The target was a DUF6966 domain-containing protein from Gammaproteobacteria, possibly a single domain of it. Its binding site combined a glycine-rich loop with the helices around it, and the binder was an antibody Fv.

Target sequence: MYENIRVQLTEMISLLEDEKSDWWVKHFKRALSAFDSNEFLNCANIIMAGSGGIGSLNDLVLGQSTNAKGEFCWKANADELNQKYKHLLGELYAFSKSVQKGS

Starting Fv: VH: QVQLVQSGAEVKKPGSSVKVSCKASGGTLNDYDVHWVRQAPGQGLEYLGYINIFFDVENYNEKFKGRVTITADKSTSTAYMELSSLRSEDTAVYYCARDGPPGEGSGAYYWGQGTMVTVSS VL: DVVMTQSPLSLPVTLGQPASISCRSSQSLVGYDGIVTLYWFQQRPGQSPRRLIYKASERDSGVPDRFSGSGSGTDFTLKISRVEAEDVGVYYCMQSLENPFTFGQGTKLEIK

Structure prediction before any mutation:
């Protein structure tokens, strides 16, 4: 029933680990743990709790870096990282809303 | 300049519903959280909820659970708030607000002019 | 819900004098990456709210530098270094750490 959701959670975790977003890595690991325990409403509630406000999942931008001079710059693949991030987040939000509505 | 324009004032009977619209000009709502806040006469601000139109994700204040529905139409860059089962205590000015641009942070930066909803028998 | 408590609720101030408004939260507002999820709004009589400050201390574009915010954790302050006639209105703090977002009760600033 939720055939791709576990894959998308693990992909999100891997993406955020590569991007050093440790706080959100812990967040999605809690969601994955609930998923693996068949606590789908709890999983949905954890995902949705990250939405909204400054510093939320809706506000997160990946691909930030520094150059050799220590100045801010974007990674060459920043657009691809953010497209992947937004796609995964959108799918996980859709799952979460479906579970919350069906409960 | 981003401006949020809300629908006009409404007078409603108890038990009915009201739907308030919020449209951006000089910008878009489609990539941002859009917040709904109300203010009863002589009272403070009360948060109702938000929608992120890009992700199609909403969150509601539990106080209004089951009575508030927040939606949007991407094609017109318009957000809506519907409040059902109206009571006299719902008499208030209803505001929409949008997050600021990147670099100015999330959280209710652009505000609509407000929509007065009067609930009377 | 996170409870936001402002003091004072009424603040008469002489023109040109400083004003200070306190906001206290029922829990720490420090979130992701140390971001402080605290905002200050001004509502002039008959107008919509206007955001002044985000992240507890970051002044929005076009807000006069006589406004400053400070604090972290649970205790926050909005200061106006020299009150002007146009500063009359009600000031609100708001948190966005947890849903629902919540406002303080408001502080009504008046000129005396």
């Amino acid at each position: 029933m939720y055939e791709n959701i576990r894959v998308q959670l693990t992909e999100m975790i891997s993406l955020l680990e590569d991007e050093k977003s440790d706080w959100w890595v812990k967040h999605f690991k809690r969601a994955l743990s609930a998923f693996d325990s068949n606590e789908f409403l709890n999983c949905a509630n954890i995902i949705m709790a990250g939405s909204g406000g400054i510093g939320s999942l809706n506000d997160l931008v990946l691909g930030q870096s520094t150059n050799a001079k220590g100045e801010f710059c974007w990674k060459a693949n920043a657009d691809e990282l953010n497209q992947k991030y937004k796609h995964l987040l959108g799918e996980l939000y859709a799952f979460s809303k479906s579970v919350q509505k069906g409960s | 300049q981003v401006q949020l324009v809300q629908s006009g004032a409404e007078v409603k009977k108890p038990g009915s519903s009201v739907k308030v619209s919020c449209k951006a000009s000089g910008g878009t709502l489609n990539d941002y959280d859009v917040h709904w806040v109300r203010q009863a006469p002589g009272q403070g601000l009360e948060y109702l909820g938000y929608i992120n139109i890009f992700f199609d994700v909403e969150n509601y204040n539990e106080k209004f659970k089951g009575r508030v529905t927040i939606t949007a139409d991407k094609s017109t860059s318009t957000a809506y708030m519907e409040l059902s089962s109206l009571r006299s205590e719902d008499t208030a000015v209803y505001y929409c607000a949008r997050d600021g641009p990147p670099g100015e942070g999330s959280g209710a930066y652009y505000w609509g002019q407000g929509t007065m909803v009067t609930v009377s028998s | 819900d996170v409870v936001m408590t402002q003091s004072p609720l009424s603040l008469p101030v002489t023109l040109g004098q400083p004003a200070s408004i306190s906001c206290r939260s029922s829990q720490s507002l420090v979130g992701y990456d140390g971001i402080v999820t605290l905002y200050w709004f001004q509502q002039r009589p008959g107008q919509s709210p206007r955001r002044l400050i985000y992240k507890a201390s970051e002044r929005d574009s076009g807000v006069p530098d006589r406004f400053s915010g400070s604090g972290s954790g649970t205790d926050f302050t909005l200061k106006i270094s020299r009150v002007e006639a146009e500063d009359v209105g009600v000031y609100y703090c708001m948190q966005s750490l947890e849903n629902p977002f919540t406002f303080g009760q408001g502080t009504k600033l008046e000129i005396k």

Numbering ran sequentially along each chain; binder residues are marked VH or VL, and unmarked residues are the target's. The loop spanned S51 to S56, while the helices contributed W23, W24, M48, N58, D59 and a face from K86 to K97. Every structure and outcome here was computed, and none was tested experimentally. Each step made one or more swaps in the best design so far, called the template.

Step 1 tried VH Y50S/VL T37Y. The tyrosine had hydrogen-bonded to S51 and G52, and the threonine had touched I54. The variant was predicted to engage the target far less tightly than the template. No reliable pose emerged, so losing the tyrosine's hold on the loop was only one possible cause.

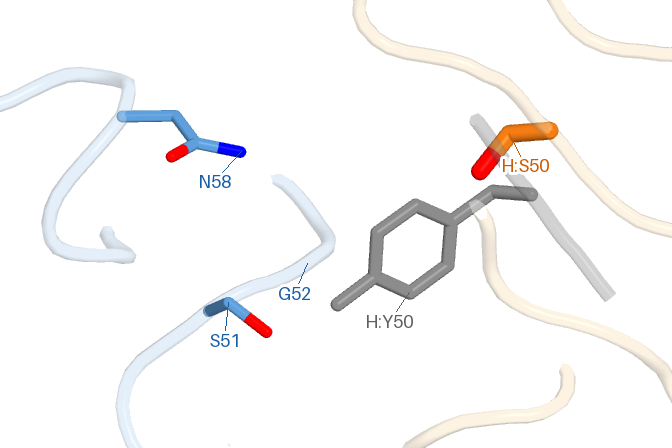
VH Y50S near S51, G52 and N58, with the old side chain gray, the new one orange and target residues blue. These views use one predicted model apiece and draw its polar contacts as dashes; only those that persist from model to model count as bonds in the text.

Step 2, VH S106H, replaced a serine lying against G53 and I54. According to the prediction, it bound about as well as the template, which stayed unchanged. The histidine touched I54 and D59, suggesting room for a larger residue but little reward.

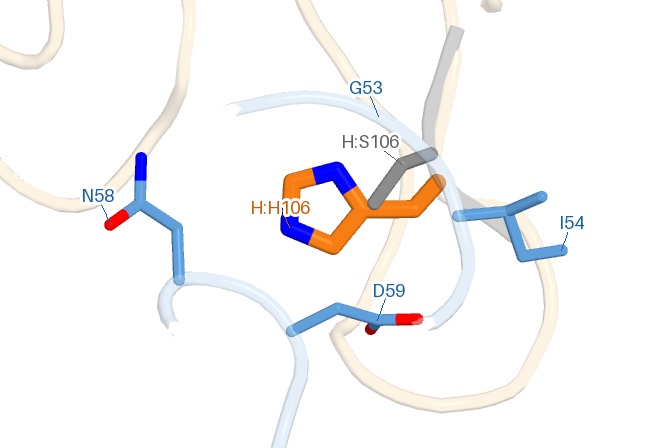
VH S106H beside G53, I54 and D59.

Step 3 was VH D56T/VL N99H. The aspartate had held K97 through a salt bridge and a backbone hydrogen bond, while the asparagine had grazed S51. Computed binding was essentially unchanged. The threonine kept only the backbone bond, and the histidine gained a hydrogen bond to the S51 backbone as VH Y50 lost its own, perhaps an even trade.

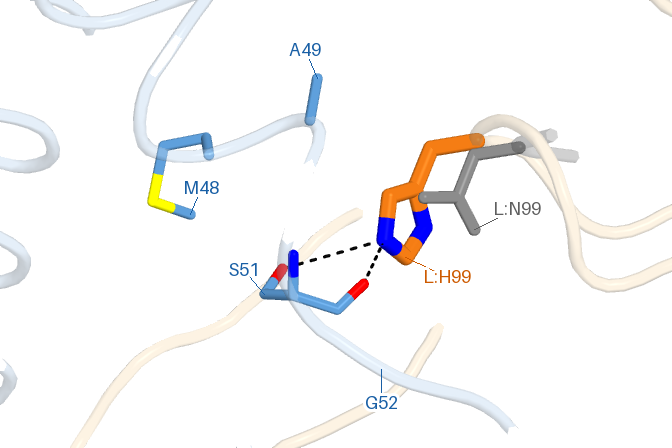
VL N99H near M48, S51 and G52.

Step 4 made VH F55R/VH E58D. The phenylalanine had nestled among N58, K86, L89, G90 and Y93, and the glutamate had formed a salt bridge with K97. This binder was expected to hold the target far less tightly. It had no dependable pose, though a charged arginine plausibly suited that largely nonpolar patch poorly.

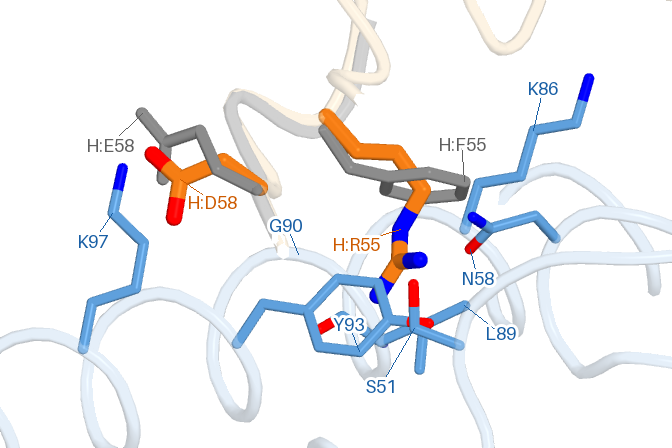
VH F55R/VH E58D laid onto the earlier pose, near N58, L89, Y93 and K97.

In step 5, VH D33W/VH S106K replaced an aspartate hydrogen-bonded to N58 and the serine beside G53 and I54. The prediction had it binding far worse and could not place it with confidence. Either bulkier side chain might have crowded the interface.

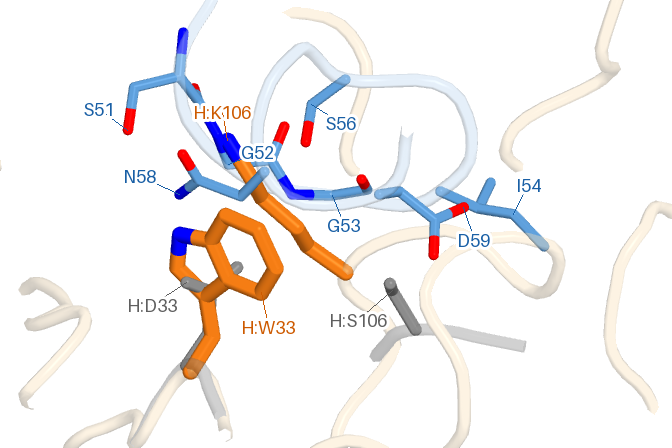
VH D33W/VH S106K laid onto the earlier pose, near G53, I54, N58 and D59.

Step 6 introduced VL Y39M/VL S96D. The tyrosine had rested on I54 and hydrogen-bonded to its backbone, while the serine had only brushed the loop. Predicted binding improved, and both swaps entered the template. The methionine kept contact with I54, and the aspartate settled against G53 and I54, taking over the backbone bond. A flexible, nonpolar neighbor may have suited I54, although VL I35 lost touch with it.

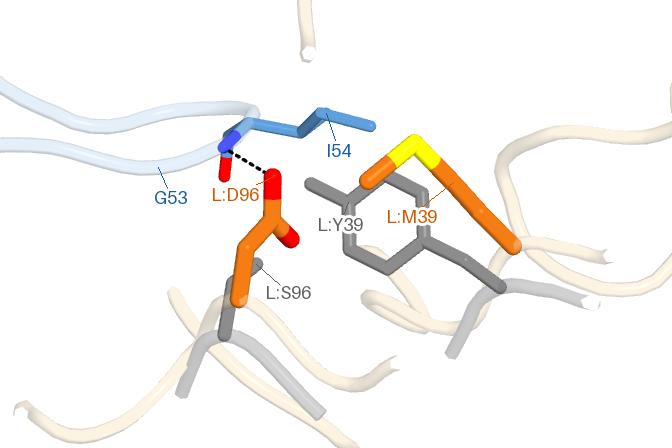
VL Y39M/VL S96D beside G53 and I54.

Step 7, VL D96S, reverted the aspartate now lying against G53 and I54. The binder was modelled as engaging about as tightly as the template, which retained VL D96. The serine again barely reached the loop, and VL D33 gained a hydrogen bond to the W23 backbone. This pointed to VL Y39M as the main source of the earlier gain.

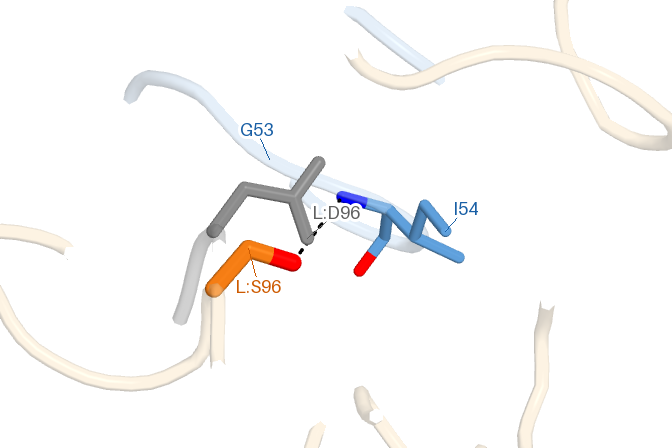
VL D96S beside G53 and I54.

Step 8, VL G31F, replaced a glycine with no lasting target contact. The variant was predicted to bind better and became the template. The new ring lay against W23, W24 and G55, while neighboring VL Y32 gained hydrogen bonds to W24 and the G55 backbone. The VH G103 backbone also bonded to D59. Tryptophans offer broad surfaces for aromatic packing, and covering them probably helped.

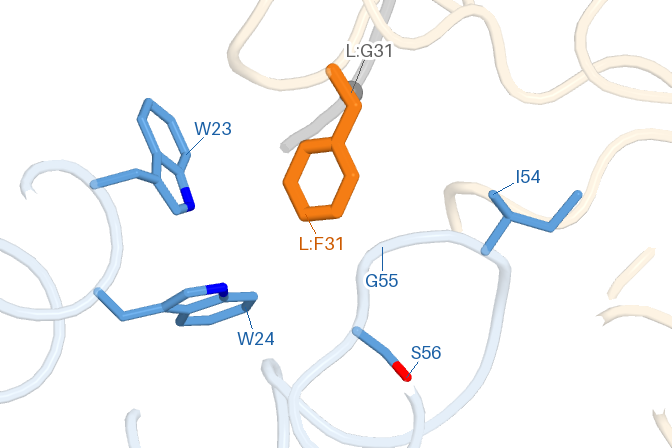
VL G31F near W23, W24 and G55.

Step 9, VL Y32F, removed the hydroxyl from that neighboring tyrosine, which had touched both tryptophans and bonded to W24 and G55. Computed binding fell sharply. The phenylalanine still met the tryptophans but lost the hydrogen bonds and the G55 contact, suggesting that the hydroxyl anchored this part of the interface.

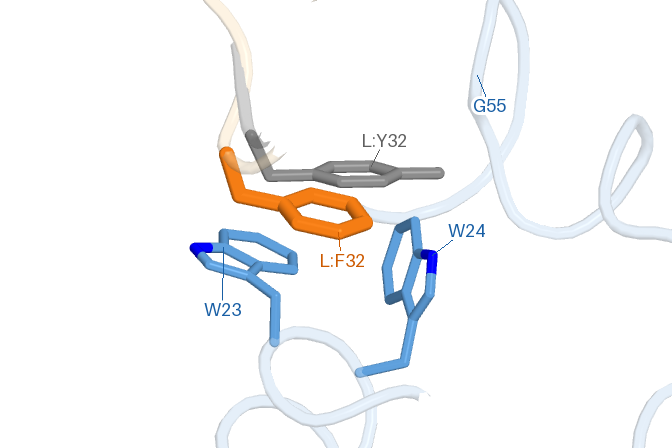
VL Y32F near W23, W24 and G55.

Step 10, VH D33Q/VH F55N, changed the aspartate bonded to N58 and the ring seated by L89, G90 and Y93. The binder was predicted to engage far less tightly. With no trustworthy pose, the cause stayed uncertain, but a small polar asparagine was unlikely to replace the ring's packing.

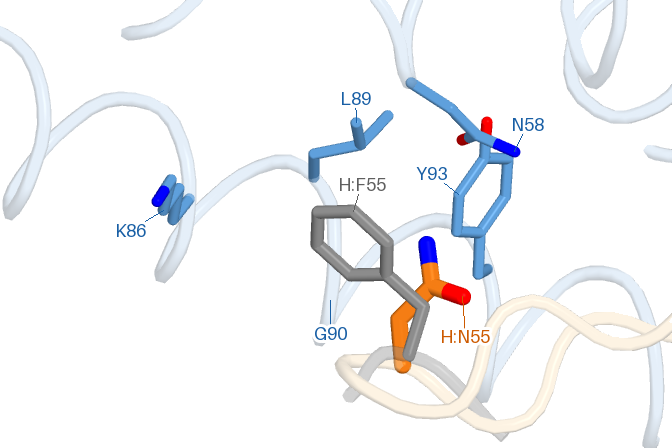
VH F55N laid onto the earlier pose, near N58, K86, L89, G90 and Y93.

Step 11, VH F55Y, added a hydroxyl to the same ring on the helical face. According to the prediction, binding was about the same, and the template stood. The tyrosine kept the phenylalanine's partners, although VH P102 and VH G103 lost contacts with D59. The patch appeared to accept either aromatic ring.

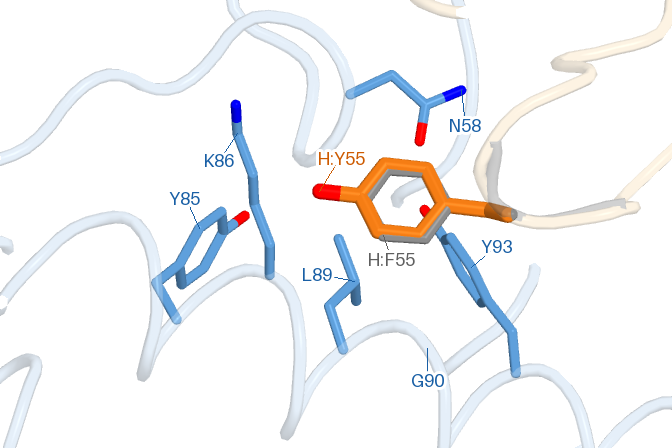
VH F55Y among N58, K86, L89, G90 and Y93.

Step 12 tried VH D56Y/VH S106V. The aspartate had paired with K97, and the serine by now hydrogen-bonded to D59. The modelled result was weaker binding. The tyrosine kept only the backbone bond to K97, and the valine touched G53, I54 and D59 without hydrogen bonding. Since losing the salt bridge had been tolerated in step 3, the missing serine hydroxyl or the tyrosine's bulk seemed likelier causes.

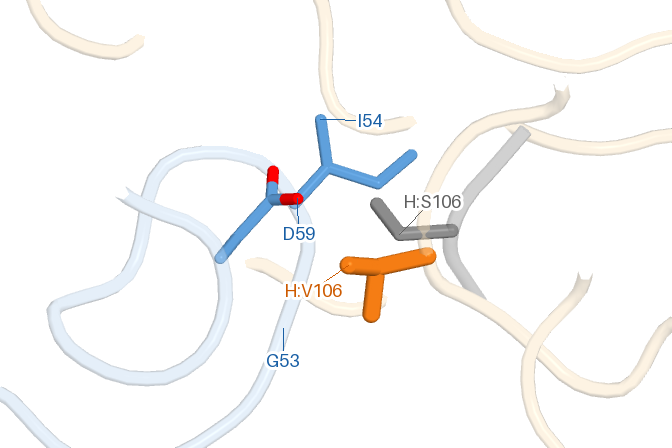
VH S106V beside G53, I54 and D59.

Step 13 made VH G107L/VL N99Y, where the glycine had skimmed I54 and the asparagine S51. This binder was expected to engage far less tightly. The leucine pressed against G53 and I54, the tyrosine found no stable partner, and VL D96 lost contact with G53. Crowding at the loop was possible, but the contacts did not explain so large a drop.

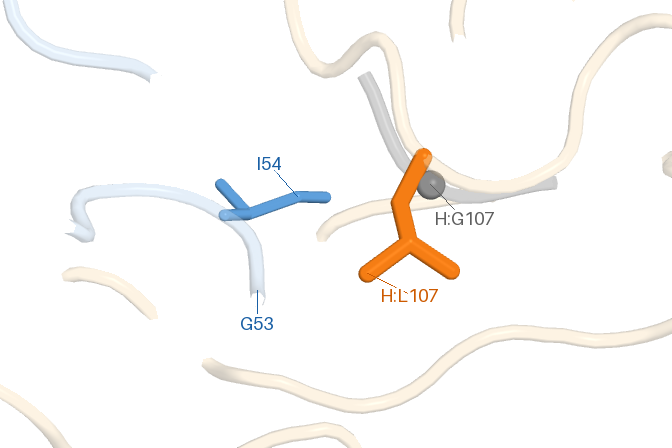
VH G107L beside G53 and I54.

Step 14 was VH V57I/VH E104R. The valine had sat against M48 and Y93, while the glutamate had no persistent contact. The variant was predicted to bind better, and both swaps joined the template. The isoleucine kept the same partners, the arginine found none, and VH G103 gained a backbone-to-backbone hydrogen bond with D59. Fuller nonpolar packing or a more favorable charge near acidic D59 could have helped, but neither swap was tried alone.

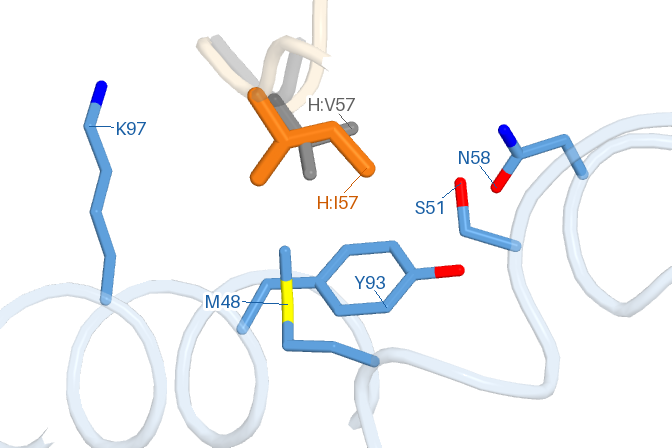
VH V57I near M48, S51 and Y93.

Step 15, VL F31A, removed the ring lying on W23, W24 and G55. Computed binding was far weaker than the template's. The alanine made no lasting contact, supporting the idea that the tryptophans needed a side chain large enough to cover them.

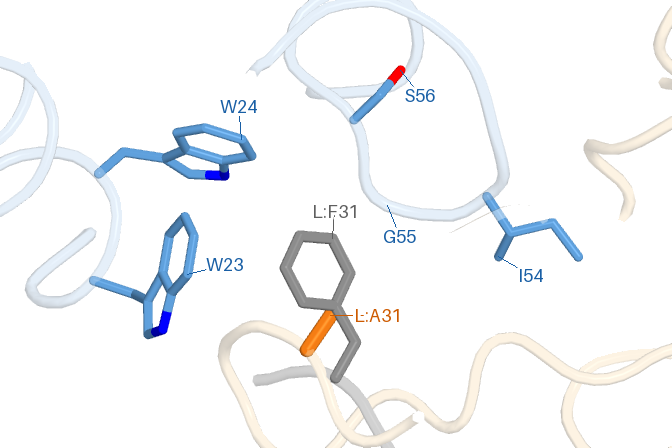
VL F31A near W23, W24 and G55.

Step 16, VH D56Q/VL Y32R, replaced the aspartate paired with K97 and the tyrosine bonded to W24 and G55. The binder was predicted to engage less tightly. The glutamine let go of K97, and the VH E58 salt bridge disappeared too. The arginine preserved the packing and the G55 bond but not the W24 bond, so losses at either site could have been responsible.

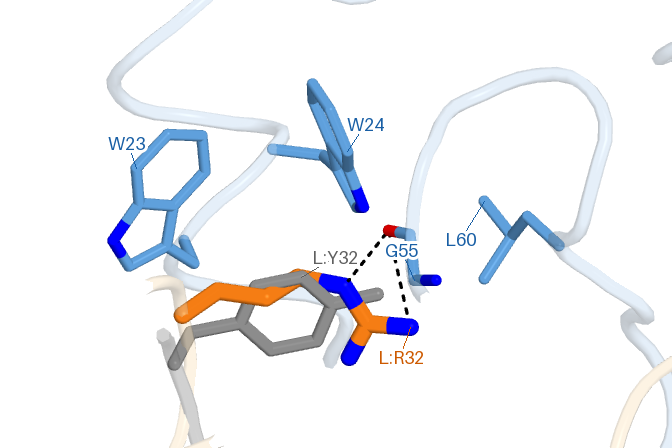
VL Y32R near W23, W24, G55 and L60.

Step 17, VL Y32D/VL K55I, changed that same tyrosine and a lysine resting on I54. The prediction had it binding far worse. The aspartate reached only W23, and the isoleucine scarcely met I54. Both replacements were probably too short to maintain the old contacts.

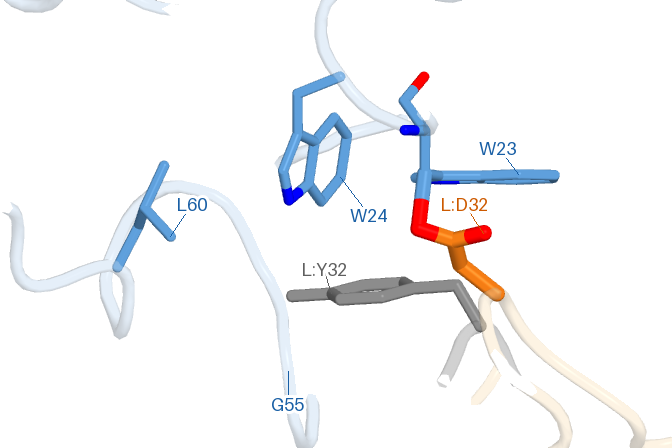
VL Y32D near W23, W24, G55 and L60.

Step 18, VH I57M, replaced the isoleucine against M48 and Y93. Modelled binding declined. The methionine kept those partners and added S51, but VH P102 lost its contact with D59 and VH G103 its backbone-to-backbone bond there. A compact, branched side chain may have seated the binder better.

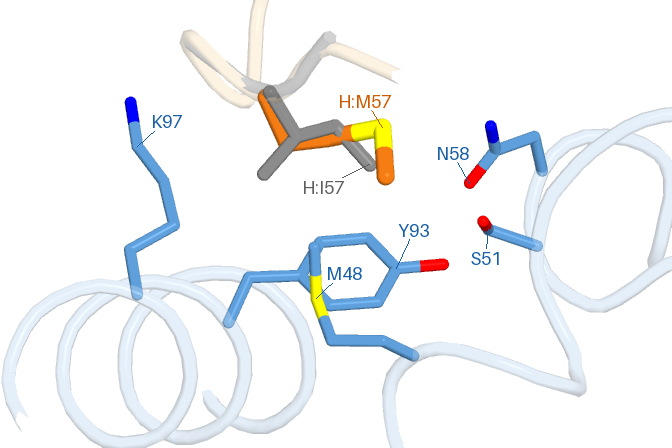
VH I57M near M48, S51 and Y93.

The best design overall came from step 14 and carried VH V57I/VH E104R with VL G31F/VL Y39M/VL S96D. It was predicted to bind far better than the starting Fv, with a confidently modelled interface.

Final Fv: VH: QVQLVQSGAEVKKPGSSVKVSCKASGGTLNDYDVHWVRQAPGQGLEYLGYINIFFDIENYNEKFKGRVTITADKSTSTAYMELSSLRSEDTAVYYCARDGPPGRGSGAYYWGQGTMVTVSS VL: DVVMTQSPLSLPVTLGQPASISCRSSQSLVFYDGIVTLMWFQQRPGQSPRRLIYKASERDSGVPDRFSGSGSGTDFTLKISRVEAEDVGVYYCMQDLENPFTFGQGTKLEIK

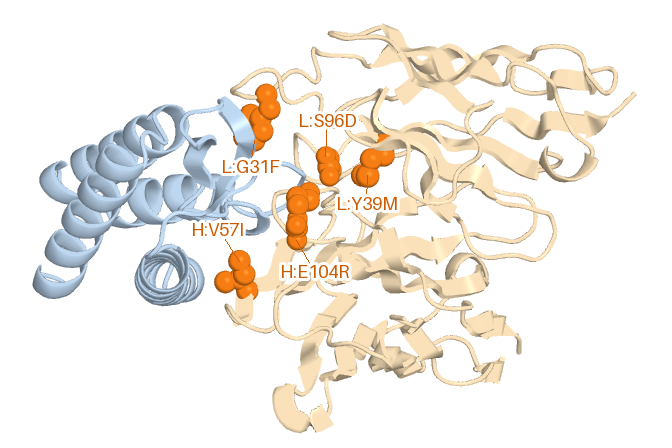
The whole final complex, with the target pale blue, the binder pale orange and side chains that differ from the start as orange spheres.

The predictions favored aromatic rings on both helical patches: phenylalanine or tyrosine at VH 55 against L89, G90 and Y93, and VL F31 with VL Y32 against W23 and W24. Along the loop, they favored keeping VH Y50 at S51 and G52 and placing methionine at VL 39 beside I54, while VL 96 accepted aspartate or serine. A branched nonpolar residue at VH 57 suited M48 and Y93. Polar contacts completed the modelled interface, with VH D33 at N58, VH S106 and the VH G103 backbone at D59, and VH D56 and VH E58 at K97, though their individual worth was less certain.

The clearest things to avoid were removing the VL Y32 hydroxyl, shrinking VL F31 and putting methionine at VH 57. On the weaker evidence of paired swaps, the predictions also disfavored giving up the rings at VH 50 and VH 55 or adding bulk at VH 33 and VH 107.